The target is a PatA-like N-terminal domain-containing protein from Bacteria, and the binder is a 93-residue minibinder. Here are the two sequences.

Target: MAHFADGYTLEDILLITSLQKKTGELTLEAEKGRGTLRFLNGNIVDSDAPSSTPLGDLLIQKGFLTREDVAASLAKQKNESINRRLGKIFVETGRVEPDCIQSMVREQIFAAIQDFSTWRNVYFSFHEKEIIPSDDIHVTLTDIIERMAQD
Starting binder: SRRRRRYRRFRRFLSLFRVLYLAFREERAAEDDDGDEPDVEEEEELLENLRDALDEFRAALDGADSRRALRRARRALRQAARYAGRLERFQRR

The predicted pose of the binder on its target:
Amino acid sequence: MAHFADGYTLEDILLITSLQKKTGELTLEAEKGRGTLRFLNGNIVDSDAPSSTPLGDLLIQKGFLTREDVAASLAKQKNESINRRLGKIFVETGRVEPDCIQSMVREQIFAAIQDFSTWRNVYFSFHEKEIIPSDDIHVTLTDIIERMAQD
Amino acid sequence: SRRRRRYRRFRRFLSLFRVLYLAFREERAAEDDDGDEPDVEEEEELLENLRDALDEFRAALDGADSRRALRRARRALRQAARYAGRLERFQRR
Repeated sequence: MAHFADGYTLEDILLITSLQKKTGELTLEAEKGRGTLRFLNGNIVDSDAPSSTPLGDLLIQKGFLTREDVAASLAKQKNESINRRLGKIFVETGRVEPDCIQSMVREQIFAAIQDFSTWRNVYFSFHEKEIIPSDDIHVTLTDIIERMAQD
Repeated sequence: SRRRRRYRRFRRFLSLFRVLYLAFREERAAEDDDGDEPDVEEEEELLENLRDALDEFRAALDGADSRRALRRARRALRQAARYAGRLERFQRR
């Protein structure tokens, strides 16, 4: 586990993580709450923020799944002996395409980073650990900069 | 003000991209090749285009006391991000 000194910005941390090709979990702690970004070889593959809408809820909002579909998928995930990404389970319902899941998870990551960029006095720490691979979900630092340059 | 916050953010992005550009250059210099292969020529073109986009970005920021200058800066930044993304994919393979 590594701590970053005071004065580092989120952008500094993202640059360092990207350049060093780090794999693990970045934790952000501030008054607004606690967040995480998960990295695989310097690319972001997952996020968790207090303002995040869960993937299942997003799928319901978009009309792809019913509340019953999401509940069944969550129960399936909980009963499985192998940890799998929830998005893969949703695709197995036959009602959601992998590309849709990829797009929504990417949007979750961008939204989390935008939220974190408004946080003040953030304590950053990084835990190197194995990260569940994602074949099609890789958000790069350049992706983030391009998105933040819009609006 | 909102314009001043955007200017400071863009200045920070310029600094980040300069570090990225230097990292891409260092990776290129560490490659063991002649420089005449088509792949190497494409990479050098991307590096040159990224540098040019960053020069345009810097130039636009130097005049960024207007909305027009900030729009120029945003366009140059987006262009730089596209070239950097292509370089990243190129060097990753």

The target site is a greasy helical surface with a polar rim. L15, L141, I145, M148 and A149 supply most of the nonpolar surface, while E11, T140, T142 and E146 add polar or charged groups. The starting binder covers it with two helices. On helix 1, F13, L16, F17, V19 and L20 make the nonpolar contacts. On helix 3, R74 and L77 sit against target A149, A81 against E146, A84 against T142, and E88 against T140.

Every structure and every verdict on binding below was computed; nothing was measured in a lab. Each round is compared with the running best, which at first is the starting binder.

Round 1: L20Q

The L20Q variant's predicted binding fell far below the running best, so L20 stayed. In the starting binder, L20 on helix 1 packed against target L15 and L141. With Q20 the model gave no pose it trusted, so there are no new contacts to read. A likely reason is polarity: glutamine is a poor replacement for leucine between two target leucines.

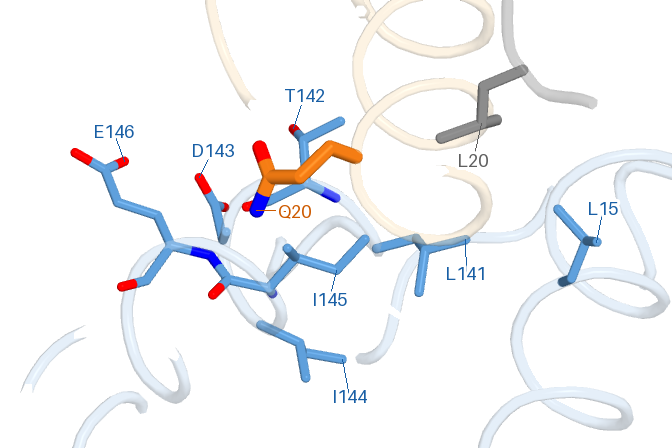
Close-up of L20Q, with the old side chain in gray, the new one in orange and target residues, including L15 and L141, in blue. The close-ups each come from a single predicted structure, whose polar contacts are dashed; the text goes by what most predictions agree on, which may be fewer bonds.

Round 2: V19K + E88V

Put into the running best together, V19K + E88V loosened predicted binding, and neither change was kept. Binder V19 had packed on target L15, and binder E88 on target T140. The variant's pose was too uncertain to show what replaced those contacts. Lysine puts a charge where a small nonpolar group had met a leucine, which may have hurt, but the round can't split the blame between the two changes.

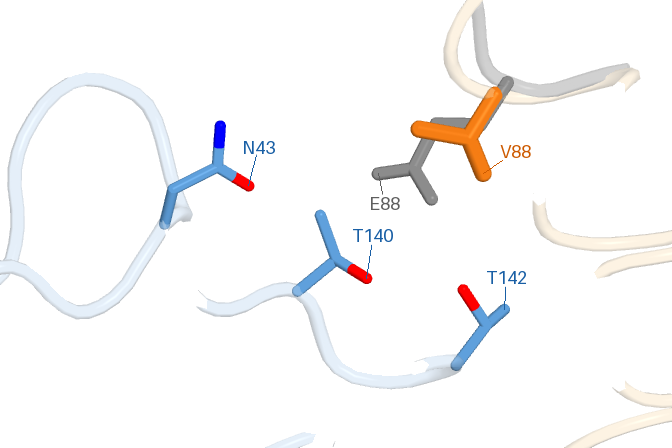
Close-up of E88V, with target N43, T140 and T142.

Round 3: A81I

Benchmarked against the running best, the A81I variant ranked higher for predicted binding and became the new running best. A81 on helix 3 had touched only target E146; I81 reached I145 as well. Elsewhere, binder F13 picked up A149 and L16 picked up I145, while L77 lost its contacts with I145 and A149. The larger nonpolar side chain probably helped by covering more of I145.

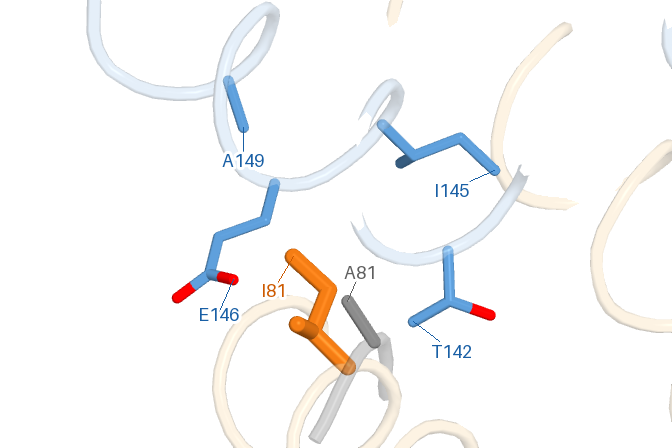
Close-up of A81I, with target T142, I145, E146 and A149.

Round 4: F17L + I81L

From what the model says, F17L + I81L likely enhances binding, and both changes were carried forward. Binder L17 still packed on target I145, just as F17 had. L81 kept I145 and E146 and added T142. The contacts suggest that leucine's size and shape suit both positions, but the two changes came together, so neither can claim the gain.

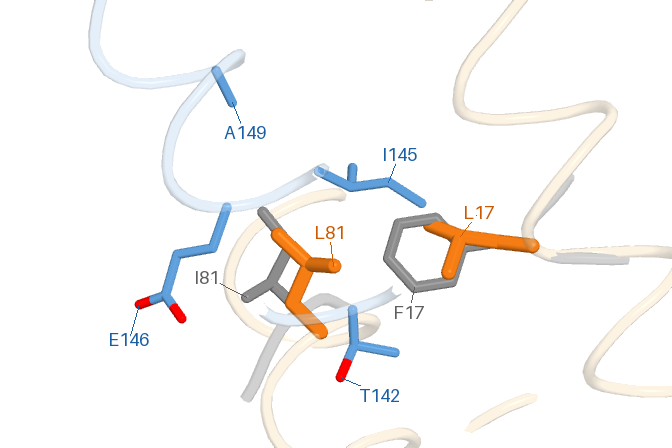
Close-up of F17L and I81L, with target T142, I145, E146 and A149.

Round 5: L20R + L81A

The L20R + L81A variant fell far short of the running best in predicted binding, and both changes were dropped. They removed two nonpolar side chains at once: L20, against target L15 and L141, and L81, against T142, I145 and E146. No reliable pose came back. A charged arginine facing two leucines is a plausible problem, and so is the lost bulk at 81, but this round doesn't separate them.

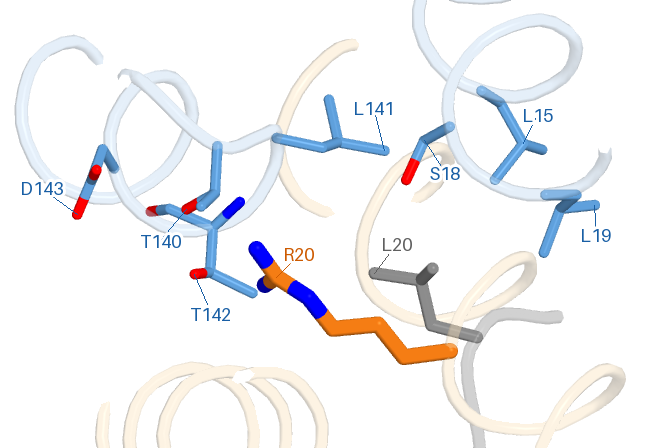
Close-up of L20R, with target L15, L19, L141 and neighboring residues.

Round 6: E27K

Engineered into the running best, E27K left predicted binding about where it was, and E27 was retained. E27, on helix 1, had only a light contact with target K21. K27 put a second positive charge near that lysine, which should be unfavorable on charge grounds. The contacts don't explain why the prediction hardly moved.

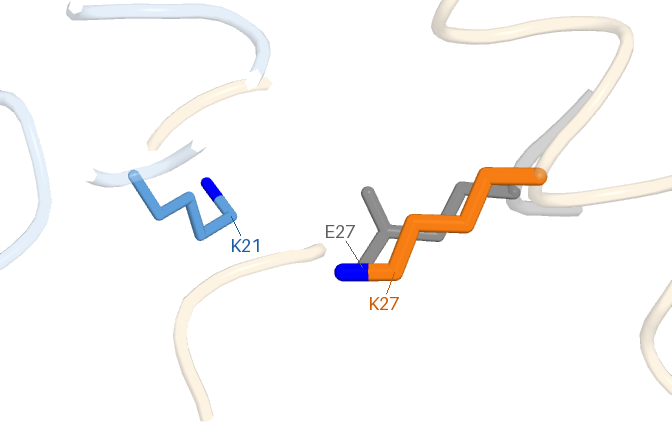
Close-up of E27K beside target K21.

Round 7: L16M + L20R + G85S + E88F

Benchmarked against the running best, this four-change variant ranked far lower for predicted binding, and none of it was kept. L16 had packed on target E11, L15 and I145, and L20 on L15 and L141. On helix 3, G85 lay near T142, while E88 hydrogen-bonded to T140 and T142. The model had no dependable pose for the variant. Swapping E88 for phenylalanine gives up those hydrogen bonds, and L20R again brings charge to a nonpolar spot, but the damage can't be assigned.

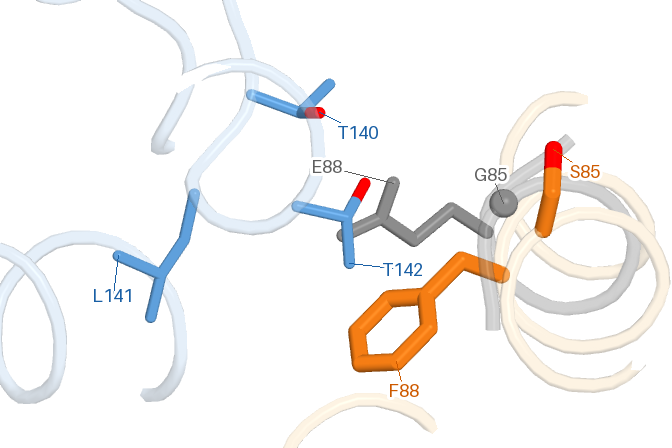
Close-up of G85S and E88F, with target T140, L141 and T142.

Round 8: F13L + L20E

From what the model says, F13L + L20E likely diminishes binding by a large margin, so the running best stood. F13 had packed on target I145, M148 and A149, and L20 on L15 and L141. The new pose was not trustworthy enough to read. L20E puts a negative charge where a nonpolar side chain had been, which is the likelier liability, though F13L was never tested alone.

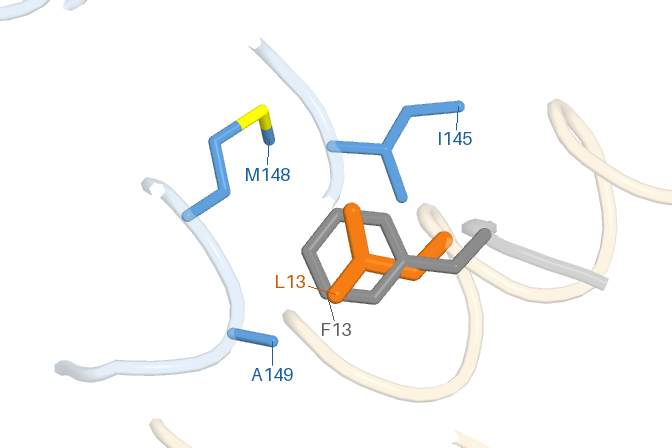
Close-up of F13L, with target I145, M148 and A149.

Round 9: R12H + E88F

The R12H + E88F variant came out far behind the running best in predicted binding, and both changes were discarded. R12, on helix 1, had formed a salt bridge with target D12 and a hydrogen bond to T9. E88 had hydrogen-bonded to T140 and T142. The model offered no convincing pose in their place. Both changes put polar contacts at risk, and their effects remain tangled.

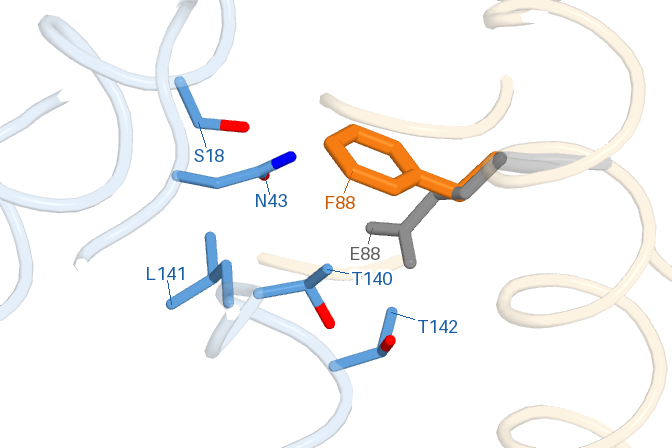
Close-up of E88F, with target S18, N43, T140, L141 and T142.

Round 10: R12L

Engineered into the running best, R12L on its own greatly loosened predicted binding, and R12 stayed. Leucine can't replace arginine's salt bridge with target D12 or its hydrogen bond to T9. L12 found no lasting contact of its own, and the whole binder shifted on the target. Loss of the positive charge is the simplest explanation.

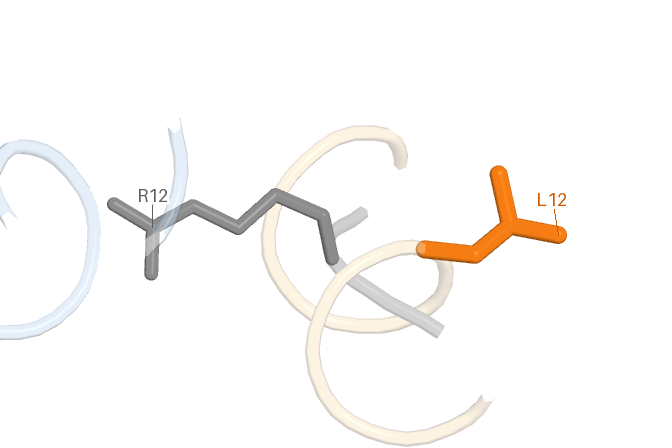
Close-up of R12L, with the old binder laid onto the new pose and no target residue close enough to be drawn.

Round 11: F13V + L17V + V19W + L20T

Benchmarked against the running best, this set ranked far lower for predicted binding and was rejected whole. All four positions are on helix 1. F13 had covered target I145, M148 and A149; L17 had covered I145; V19 had met L15; and L20 had met L15 and L141. No usable pose emerged. Three of the changes shrink side chains and one adds a bulky ring, so the nonpolar fit was probably disturbed, but no single change can be singled out.

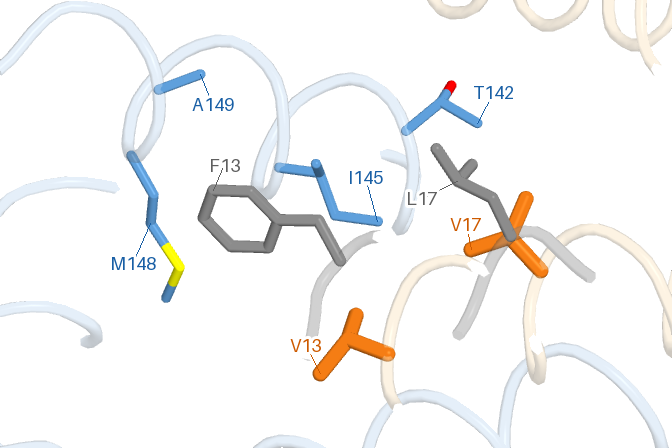
Close-up of F13V and L17V, with target T142, I145, M148 and A149.

Round 12: L16M

From what the model says, L16M alone likely has little or no effect on binding, and it was not carried forward. L16 had packed on target E11, L15 and I145. M16 kept E11 and I145 but traded L15 for L141. Binder R6 also gained a hydrogen bond to the backbone of D151. Methionine is nonpolar and close to leucine in size, which fits the near tie.

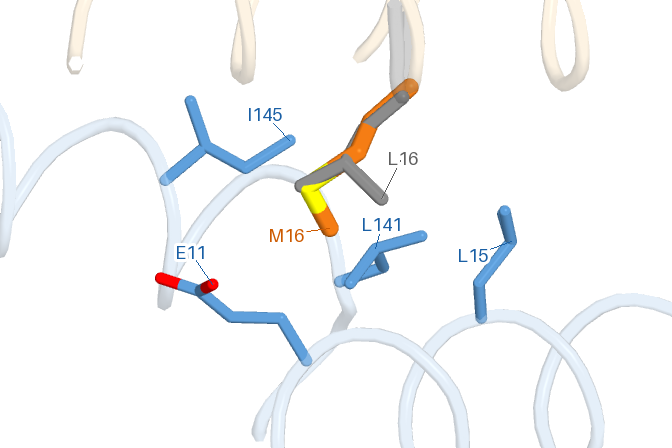
Close-up of L16M, with target E11, L15, L141 and I145.

Round 13: F13Y + G85P + E88L + R92F

The F13Y + G85P + E88L + R92F variant was predicted to bind far worse than the running best, and it was dropped. F13 had packed on target I145, M148 and A149, E88 had bonded to T140 and T142, and R92 had sat loosely near N43, H138 and T140. The model couldn't place the variant with confidence. Proline often disrupts helices, and G85 lies in helix 3, so G85P is a suspect, but only one of four.

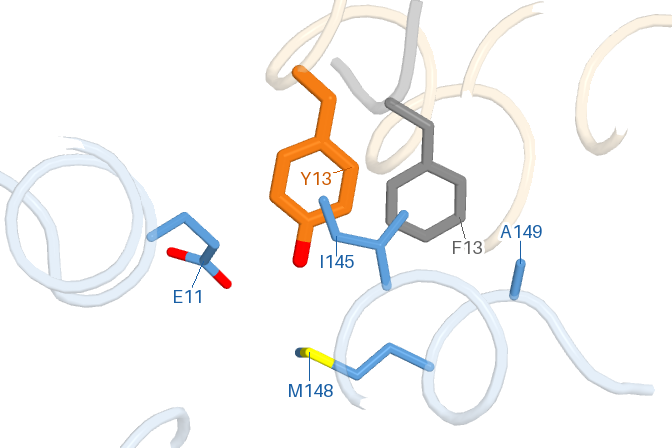
Close-up of F13Y, with target E11, I145, M148 and A149.

Round 14: R9K + F13V + L16M + L20A

Engineered into the running best, R9K + F13V + L16M + L20A tightened predicted binding, and all four changes were carried forward. K9 packed on target A149 and D151 and hydrogen-bonded to the backbone of D151, where R9 had bonded to the backbone of M148. V13 kept only A149. M16 held E11, L15 and I145 and added M148. A20 made only slight contact with L19 and L141, but binder A23 now met L19, and E88 gained L141. The smaller side chains at 13 and 20 may have let the helix settle differently. L16M had made little difference alone, so the gain seems to depend on the other changes or the combination.

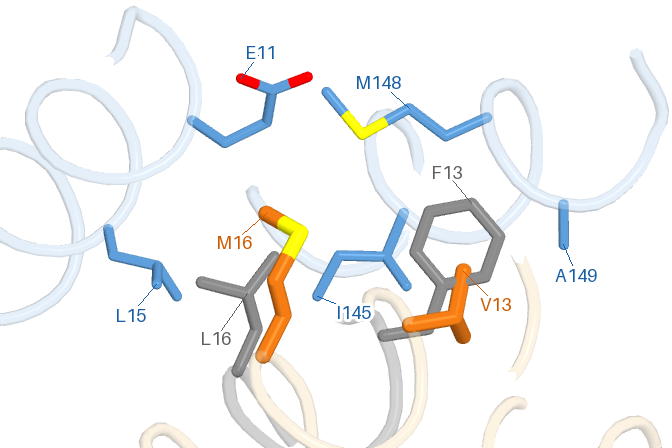
Close-up of F13V and L16M, with target E11, L15, I145, M148 and A149.

Round 15: L81I

Benchmarked against the running best, the L81I variant ranked about equally for predicted binding, and L81 stayed. L81 had packed on target I145 and E146; I81 kept only E146. The two side chains are nonpolar and the same size, which may be why the lost contact cost so little.

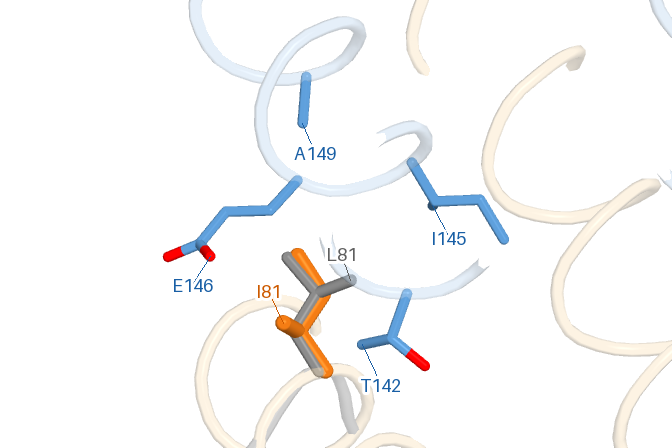
Close-up of L81I, with target T142, I145, E146 and A149.

Round 16: A20Q

From what the model says, A20Q likely has little effect on binding, and A20 was retained. Q20 packed on target L141 and hydrogen-bonded to T142, where A20 had made only slight contact. In exchange, binder E88 lost its packing on L141, and the Q91 backbone lost its hydrogen bond to K21. Those gains and losses may roughly cancel.

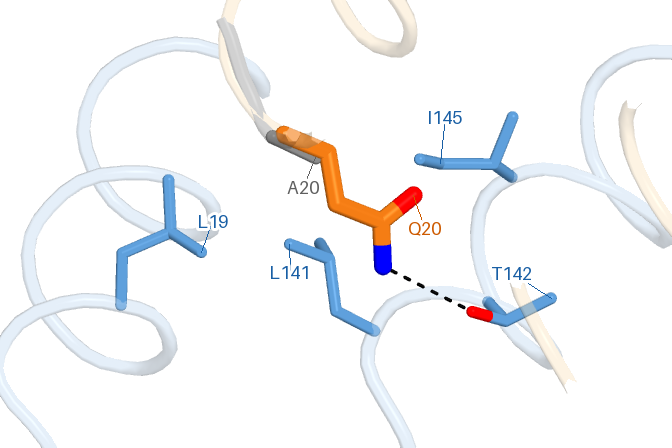
Close-up of A20Q, with target L19, L141, T142 and I145.

The overall best is therefore the round 14 design, which carries R9K, F13V, L16M, F17L, L20A and A81L relative to the start. It is predicted to bind far better than the starting binder, with a confident modelled interface.

Final binder: SRRRRRYRKFRRVLSMLRVAYLAFREERAAEDDDGDEPDVEEEEELLENLRDALDEFRAALDGADSRRALRRARRALRQALRYAGRLERFQRR

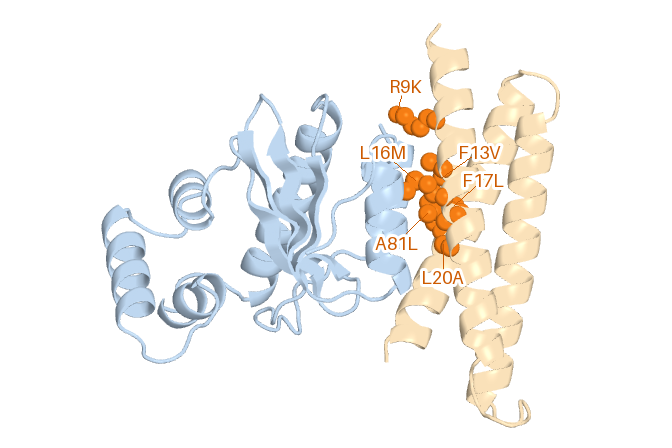
The whole final complex, with the target in pale blue, the binder in pale orange and the side chains that differ from the start as orange spheres.

What this target wants from a binder

The predictions favor a nonpolar helix 1 face against target L15, I145, M148 and A149. Position 16 accepts leucine or methionine, and leucine works at 17. Position 13 depends on context: valine sits in the best design but also in a failed set. Position 19 is best left as valine, though its replacements were never tested alone.

Position 20 depends on its surroundings. With the original neighbors, replacing leucine with glutamine was predicted to be very costly, and sets containing arginine, glutamate or threonine there also did badly. After round 14, alanine and glutamine came out about level. On helix 3, position 81 favors a mid-sized nonpolar side chain, leucine or isoleucine, to cover I145 and E146.

The polar rim matters too. Keep arginine at 12: losing it alone was predicted to be very damaging, and in the final model it pairs with target E11. Keep glutamate at 88, which bonds to T142 and the backbone of L141; every set that replaced it with a nonpolar residue did worse, though it was never isolated. Lysine at 9 reaches D151, and R92 bonds to S18 and N43. E27 pairs with K21, but its charge seems less critical. Above all, avoid putting charge into the leucine-lined patch, or trading the rim's polar contacts for grease.